A phenylalanine on a helix of the target, a PqqD family protein from Lactobacillales, lay at the heart of the site covered by the starting nanobody. All structures and binding effects described here were computed rather than measured, and they may be mistaken.

Target sequence: MFELLLDTEFLTFSDQAVLVKEGYIFEINETGEEIIRMIIKGNDIDDIKLYLFEKFNVVDKHELDNDVDNFVEFLLKNELARRVL

Starting nanobody: EVQLVESGGGLVQPGGSLRLSCVGSGRTDGIDARGWYRQAPGQEPEFLARITSGGIITYADSVKGRFTISRDLAKSTVYLQMDYLKPEDTAVYYCNADFGKYGVRAWGQGTQVTVSS

Co-folded model of the target and the binder:
């Protein structure tokens, strides 16, 4: 499971989702926005992958799984999120 | 821990020049492109210039011929050379980095450029 760090803010401006950390802005795409919303709701990565597979009518499950794993990797590497038990 | 830090802004007279720098730190793998934007008070952000990881450069028509984007890969730095500056170039200038692998665009905090007599 994952959670955003306390100093990571998730904001949406009309048509753009962003994460803010220490004044630095990270614009995220639609897939990333959905991943963040599901993390906030307490879903694990398998729930997130299943949800997105169904929501976007994905043809290539392997590509979706890689995209999810890559985005979560970015969050962890940049201390935007952490693993939790 | 990706951080983009702009510098080189300041006050300059019309017709003058400035060189902006954008130093990147942290993990920079997965960057597809670096770019420059500006925003004046009460206005929409304006694209200025972009350089891809493969070295393809694009300029907005409004600055073509006056602005030059370049990079120093060893220093993880992108530059914007601005010549023949005009009062309408007054804005906060931002650099960014597109992380296509991650679906993320990271932004710097901006540097003020003021062109006034």
């Amino acid at each position: 499971m994952f959670e955003l760090l306390l100093d990571t803010e998730f904001l949406t401006f009309s048509d753009q989702a962003v994460l803010v950390k220490e004044g630095y802005i990270f614009e995220i795409n639609e897939t990333g926005e959905e991943i963040i919303r599901m993390i906030i709701k307490g879903n694990d990565i398998d729930d997130i992958k299943l949800y997105l597979f169904e929501k976007f009518n994905v043809v290539d499950k392997h590509e979706l799984d890689n995209d999810v794993d890559n985005f979560v990797e970015f969050l962890l590497k940049n201390e935007l999120a952490r693993r939790v038990l | 821990e990706v951080q983009l830090v702009e510098s080189g802004g300041g006050l300059v007279q019309p017709g003058g020049s400035l060189r902006l720098s954008c130093v990147g730190s942290g993990r920079t793998d997965g960057i597809d492109a670096r770019g420059w934007y500006r925003q004046a008070p009460g206005q929409e952000p304006e694209f200025l210039a972009r350089i891809t990881s493969g070295g393809i450069i694009t300029y907005a028509d409004s600055v073509k011929g006056r602005f030059t984007i370049s990079r120093d890969l060893a220093k993880s730095t992108v530059y914007l050379q601005m010549d023949y500056l005009k009062p309408e170039d007054t804005a906060v200038y931002y650099c960014n980095a597109d992380f296509g692998k991650y679906g993320v665009r990271a932004w710097g905090q901006g540097t003020q450029v003021t062109v006034s007599s």

Numbering runs sequentially along each chain, without an antibody scheme. The phenylalanine, target F74, met F99, Y102 and V104 of the binder's CDR3 loop. Alongside, binder G103, R105 and W107 formed backbone-to-backbone hydrogen bonds with target N29, E27 and I25, respectively. Each design was made from the running best, initially this nanobody, and compared with it.

## Design 1: T58D

The CDR2 edit T58D was predicted to destabilize the complex severely. Binder T58 had made no lasting target contact, and the aspartate variant could not be placed reliably. The contacts did not explain the loss.

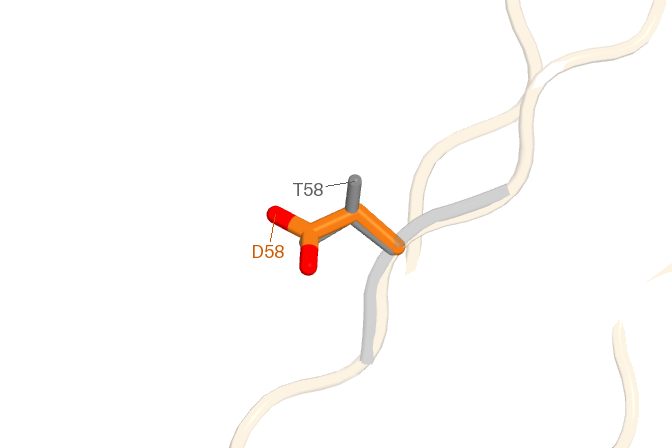
T58D overlaid on the earlier pose, with the old side chain gray and the new one orange; target residues, blue in close-ups, are too distant to appear. Each close-up shows one of several predicted models, with close polar atoms joined by dashes; the text goes by what most predictions agree on, which may be fewer bonds.

## Design 2: R27F, K101L, G103T, V104I

With R27F in CDR1 and K101L, G103T and V104I in CDR3, the modelled interface deteriorated sharply. Binder R27 had rested against target K77, and binder K101 against target N70. G103 had bonded to the target backbone, while V104 sat among target F26, F71 and F74. The new pose was uncertain, and no single edit could be blamed.

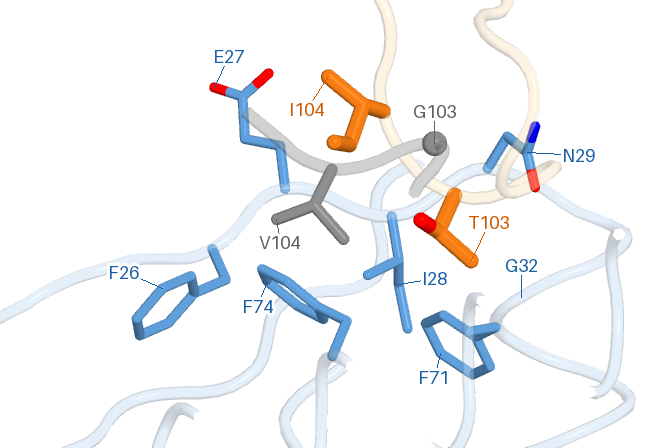
V104I and G103T with target residues including F26, N29, F71 and F74.

## Design 3: Y102D

Y102D, in CDR3, was predicted to destabilize the complex greatly. The tyrosine had lain against target N70 and F74, and no dependable pose emerged without it. A short, charged aspartate was probably a poor substitute for a ring covering a nonpolar surface.

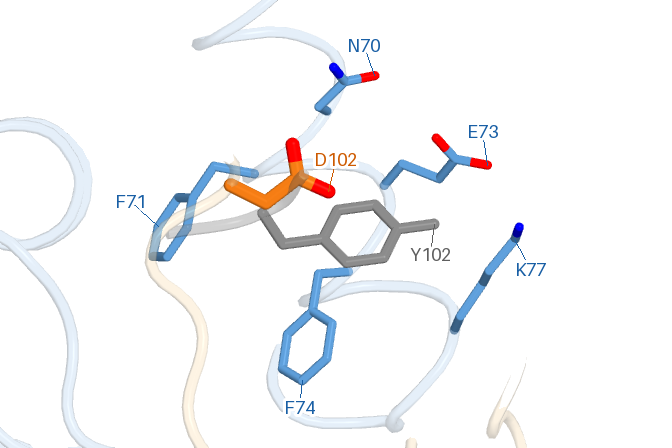
Y102D overlaid on the earlier pose, beside target N70, F71, E73, F74 and K77.

## Design 4: G100K

The modelled interface improved greatly with the CDR3 edit G100K, which entered the running best. Neither glycine nor lysine touched the target consistently, so direct contacts did not account for the gain. Replacing a flexible glycine may have steadied the loop.

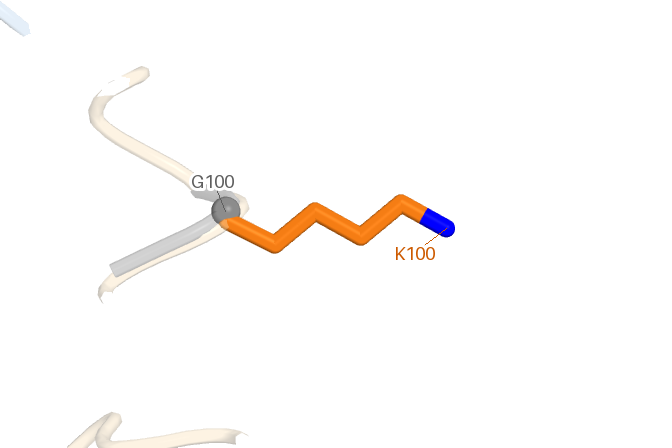
G100K, with no target residue near enough to draw.

## Design 5: R105E

R105E reversed a charge in CDR3, and the modelled interface deteriorated badly. The arginine had lain along target E27 while their backbones bonded, whereas the variant had no trustworthy placement. Repulsion between the two glutamates was a plausible contributor.

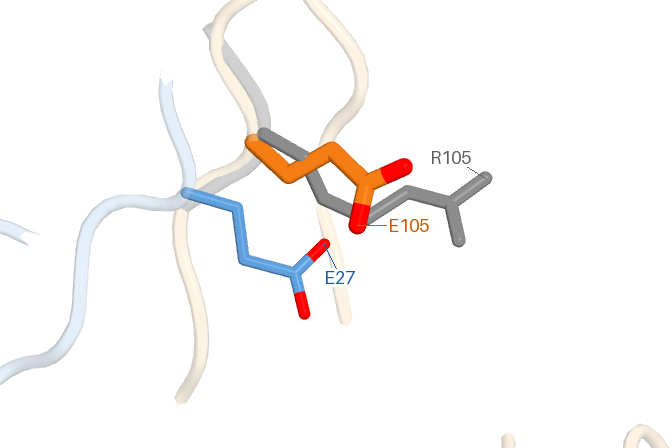
R105E overlaid on the earlier pose, next to target E27.

## Design 6: K101Y

A large destabilization was predicted for K101Y in CDR3. The lysine had leaned on target N70, but the tyrosine variant's position was too uncertain to assign contacts. This spot near the acidic target E73 may suit a flexible, positive side chain better than a rigid ring.

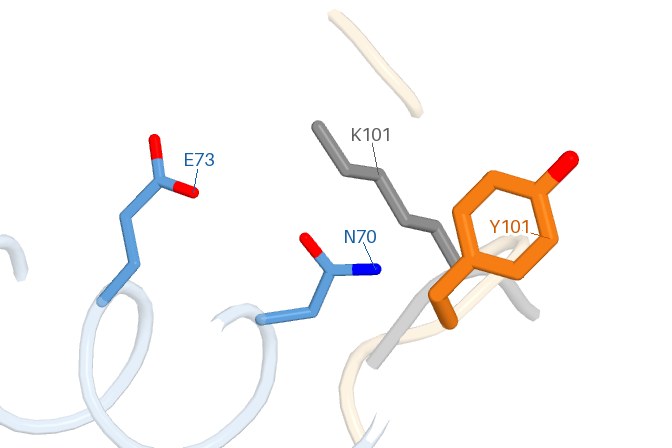
K101Y overlaid on the earlier pose, with target N70 and E73.

## Design 7: D29E, R34M, G54E, K100G

Combining D29E and R34M in CDR1, G54E in CDR2 and K100G in CDR3 was predicted to destabilize the complex strongly. None of the replaced residues had held a steady target contact, and the variant lacked a reliable pose. Undoing G100K probably contributed, although its share could not be separated.

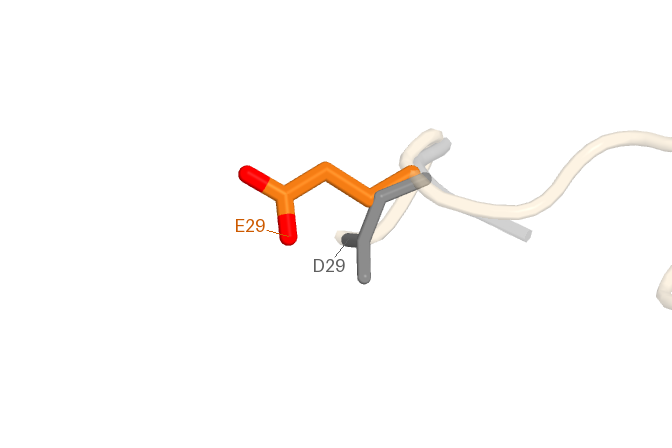
D29E overlaid on the earlier pose, with no target residue within drawing range.

## Design 8: F99Y, Y102L, V104I, R105H

The modelled interface deteriorated steeply under the CDR3 edits F99Y, Y102L, V104I and R105H. The original residues had together covered target F74, its aromatic neighbours and E27, and their replacements gave no convincing arrangement. Reshaping so much of the core may have spoiled its fit, but the individual effects were unresolved.

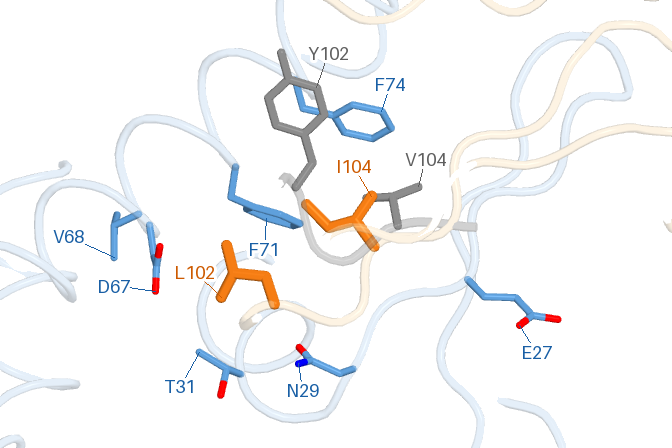
V104I and Y102L with target residues including E27, N29, F71 and F74.

## Design 9: V104I

On its own, V104I was predicted to destabilize the complex severely. The CDR3 valine had nestled among target F26, F71 and F74, while the isoleucine variant could not be positioned with confidence. Isoleucine is also hydrophobic and branched but has one more carbon, which suggested a pocket with little spare room.

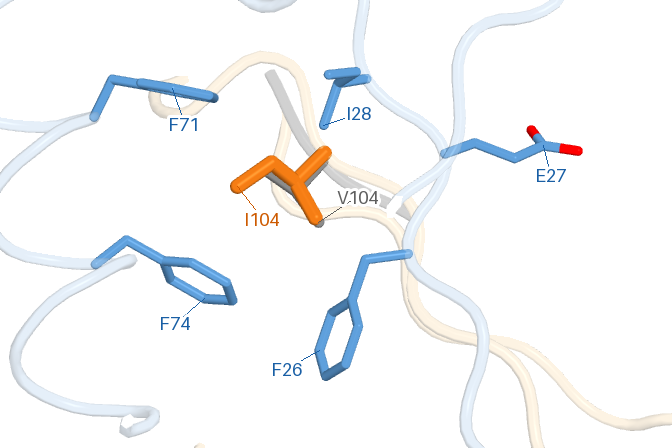
V104I amid target F26, E27, I28, F71 and F74.

## Design 10: R105N

R105N caused a large deterioration of the modelled interface. Asparagine preserved this CDR3 position's backbone bond to target E27 but lost the packing against it. Since a neutral replacement also fared poorly, repulsion alone could not explain the preference for arginine, whose length and positive charge may both have mattered.

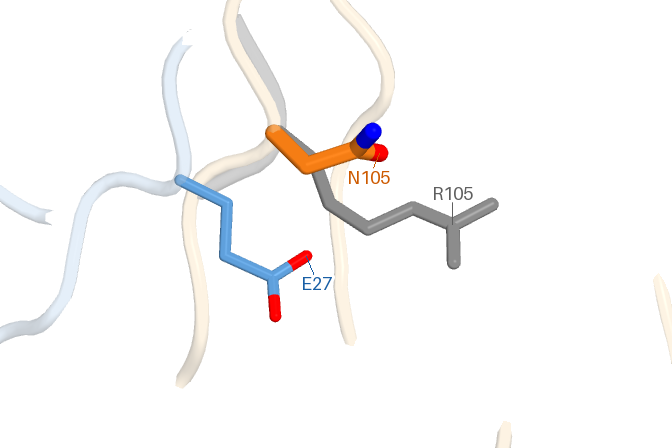
R105N beside target E27.

## Design 11: G103W

G103W, in CDR3, was predicted to destabilize the complex. Tryptophan kept the backbone bond to target N29 and added packing against target N29, T31, D67, V68 and F71. The extra contacts did not explain the decline, though fitting so large a ring may have strained the loop.

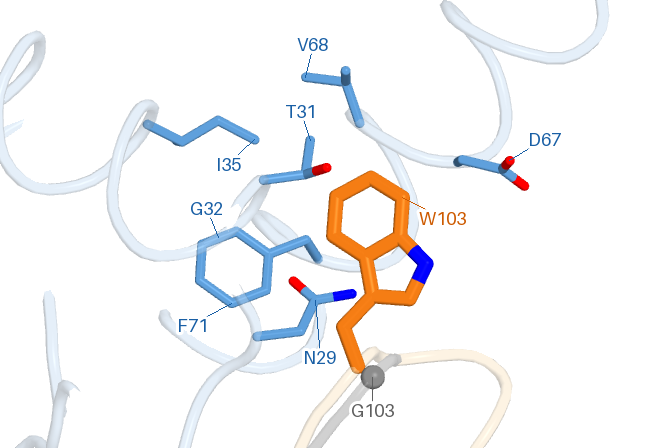
G103W with target residues including N29, T31, D67, V68 and F71.

## Design 12: Y102L

With Y102L alone, the modelled interface deteriorated greatly. Leucine still reached target N70 and F74 from CDR3, but binder K101 lost its packing on target N70, as did framework V2 on target F26. Binder R27 also came close to the similarly charged target K77. A flat ring may have seated the binder in a way that leucine could not.

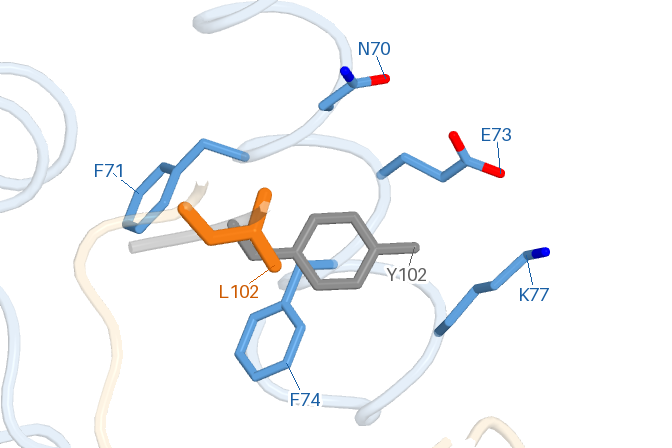
Y102L alongside target N70, F71, E73, F74 and K77.

## Design 13: G103P

The CDR3 edit G103P was predicted to destabilize the complex heavily. Glycine had bonded to the backbone of target N29, and the proline variant yielded no credible pose. Proline restricts backbone angles and lacks an amide hydrogen, either of which could have disturbed that pairing.

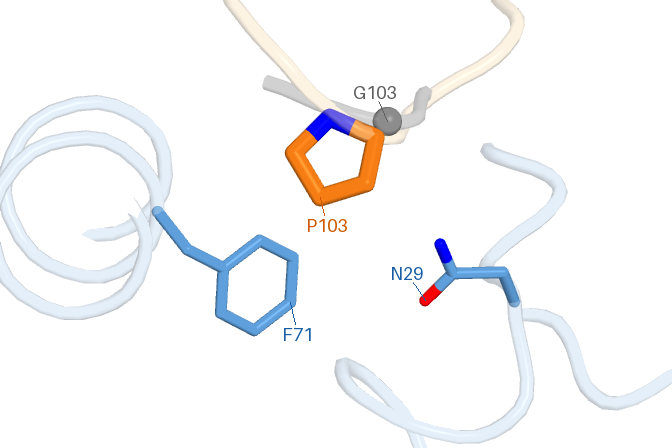
G103P near target N29 and F71.

## Design 14: R27N

The CDR1 edit R27N was predicted to stabilize the complex and was carried forward. Arginine had pressed against target K77, whereas asparagine only grazed it. Removing a positive charge beside that lysine may have outweighed the lost packing.

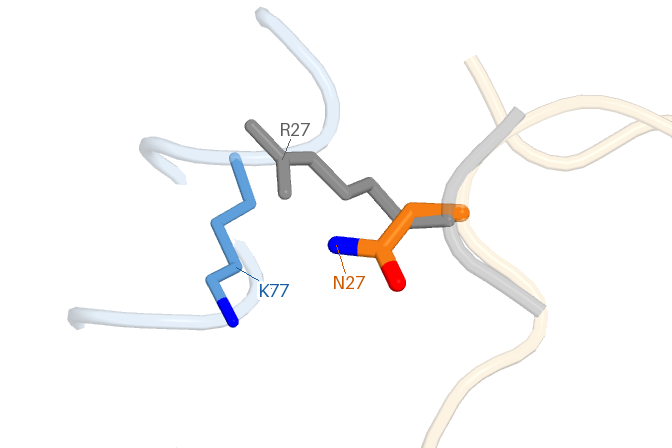
R27N next to target K77.

## Design 15: R34M, G54D, I56D, T58D

With R34M in CDR1 and G54D, I56D and T58D in CDR2, the modelled interface improved, and this design became the running best. None of these positions engaged the target steadily before or after, leaving the gain unexplained and unassigned. T58D alone had fared very poorly in the starting nanobody, so its effect appeared to depend on the surrounding sequence.

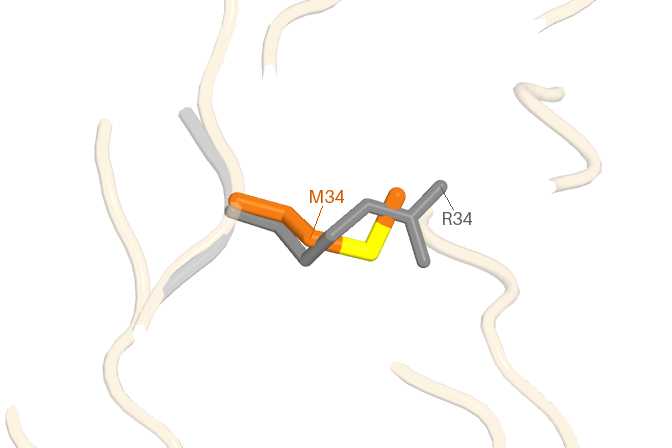
R34M, with no target residue close enough to show.

## Design 16: F99W

F99W left the modelled interface about as good as before and was not kept. The CDR3 phenylalanine had touched target F74, while tryptophan found no steady partner. A new salt bridge between binder K101 and target E73 may have offset that loss.

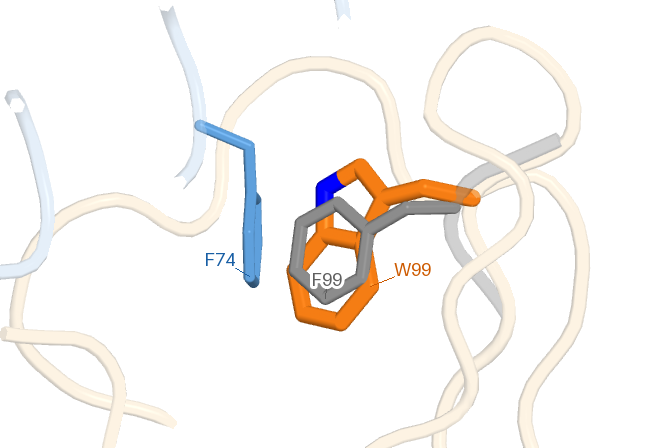
F99W with target F74.

## Design 17: Y102F

Predicted stability was essentially unchanged by Y102F in CDR3, so the running best retained tyrosine. Phenylalanine likewise packed against target N70 and F74, and binder E1 gained a contact with target K21. Set against the aspartate and leucine results, this suggested that the ring mattered and the hydroxyl was dispensable.

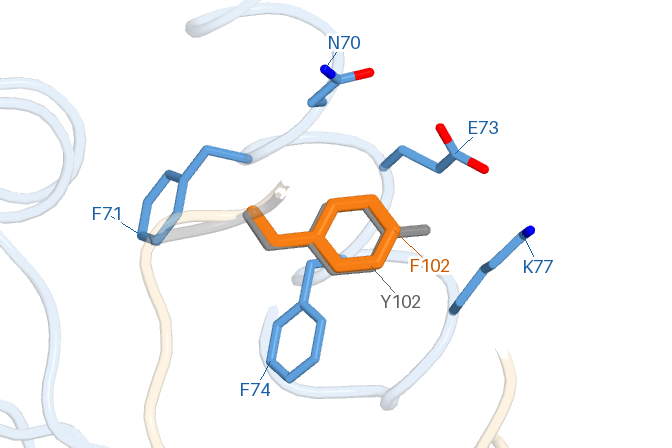
Y102F beside target N70, F71, E73, F74 and K77.

## The overall best and the target's preferences

Design 15 was the overall best, carrying R27N, R34M, G54D, I56D, T58D and G100K. Its interface was modelled with confidence and was greatly improved over the start. The original CDR3 contacts persisted, and binder N27 now packed against target K77 and hydrogen-bonded to its backbone.

Final sequence: EVQLVESGGGLVQPGGSLRLSCVGSGNTDGIDAMGWYRQAPGQEPEFLARITSDGDIDYADSVKGRFTISRDLAKSTVYLQMDYLKPEDTAVYYCNADFKKYGVRAWGQGTQVTVSS

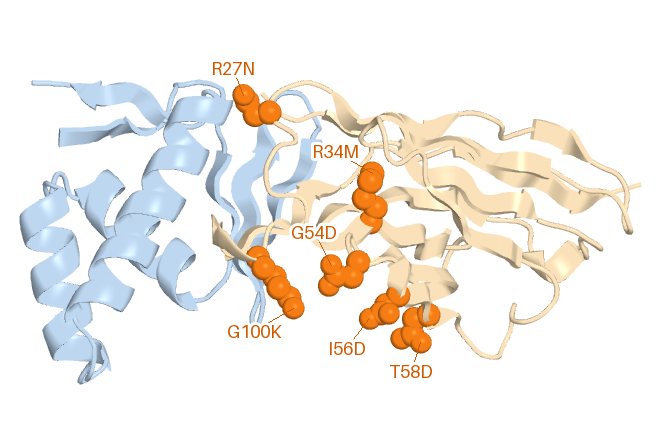
The whole final complex, with the target pale blue, the binder pale orange and side chains that differ from the start as orange spheres.

The predictions favored a binder that paired its backbone with target N29, E27 and I25 through positions 103, 105 and 107 while covering target F26, F71 and F74. On the binder, they preferred lysine at 101, tyrosine or phenylalanine at 102, glycine at 103, a compact valine at 104 and a long, positive arginine at 105. Position 99 tolerated either phenylalanine or tryptophan. The predicted gains came from outside this contact core: lysine at 100, neutral asparagine at 27 and the combined edits at 34, 54, 56 and 58. The predictions argued against tyrosine at 101, losing the ring at 102, tryptophan or proline at 103, even slightly more bulk at 104, and a shorter neutral or acidic residue at 105.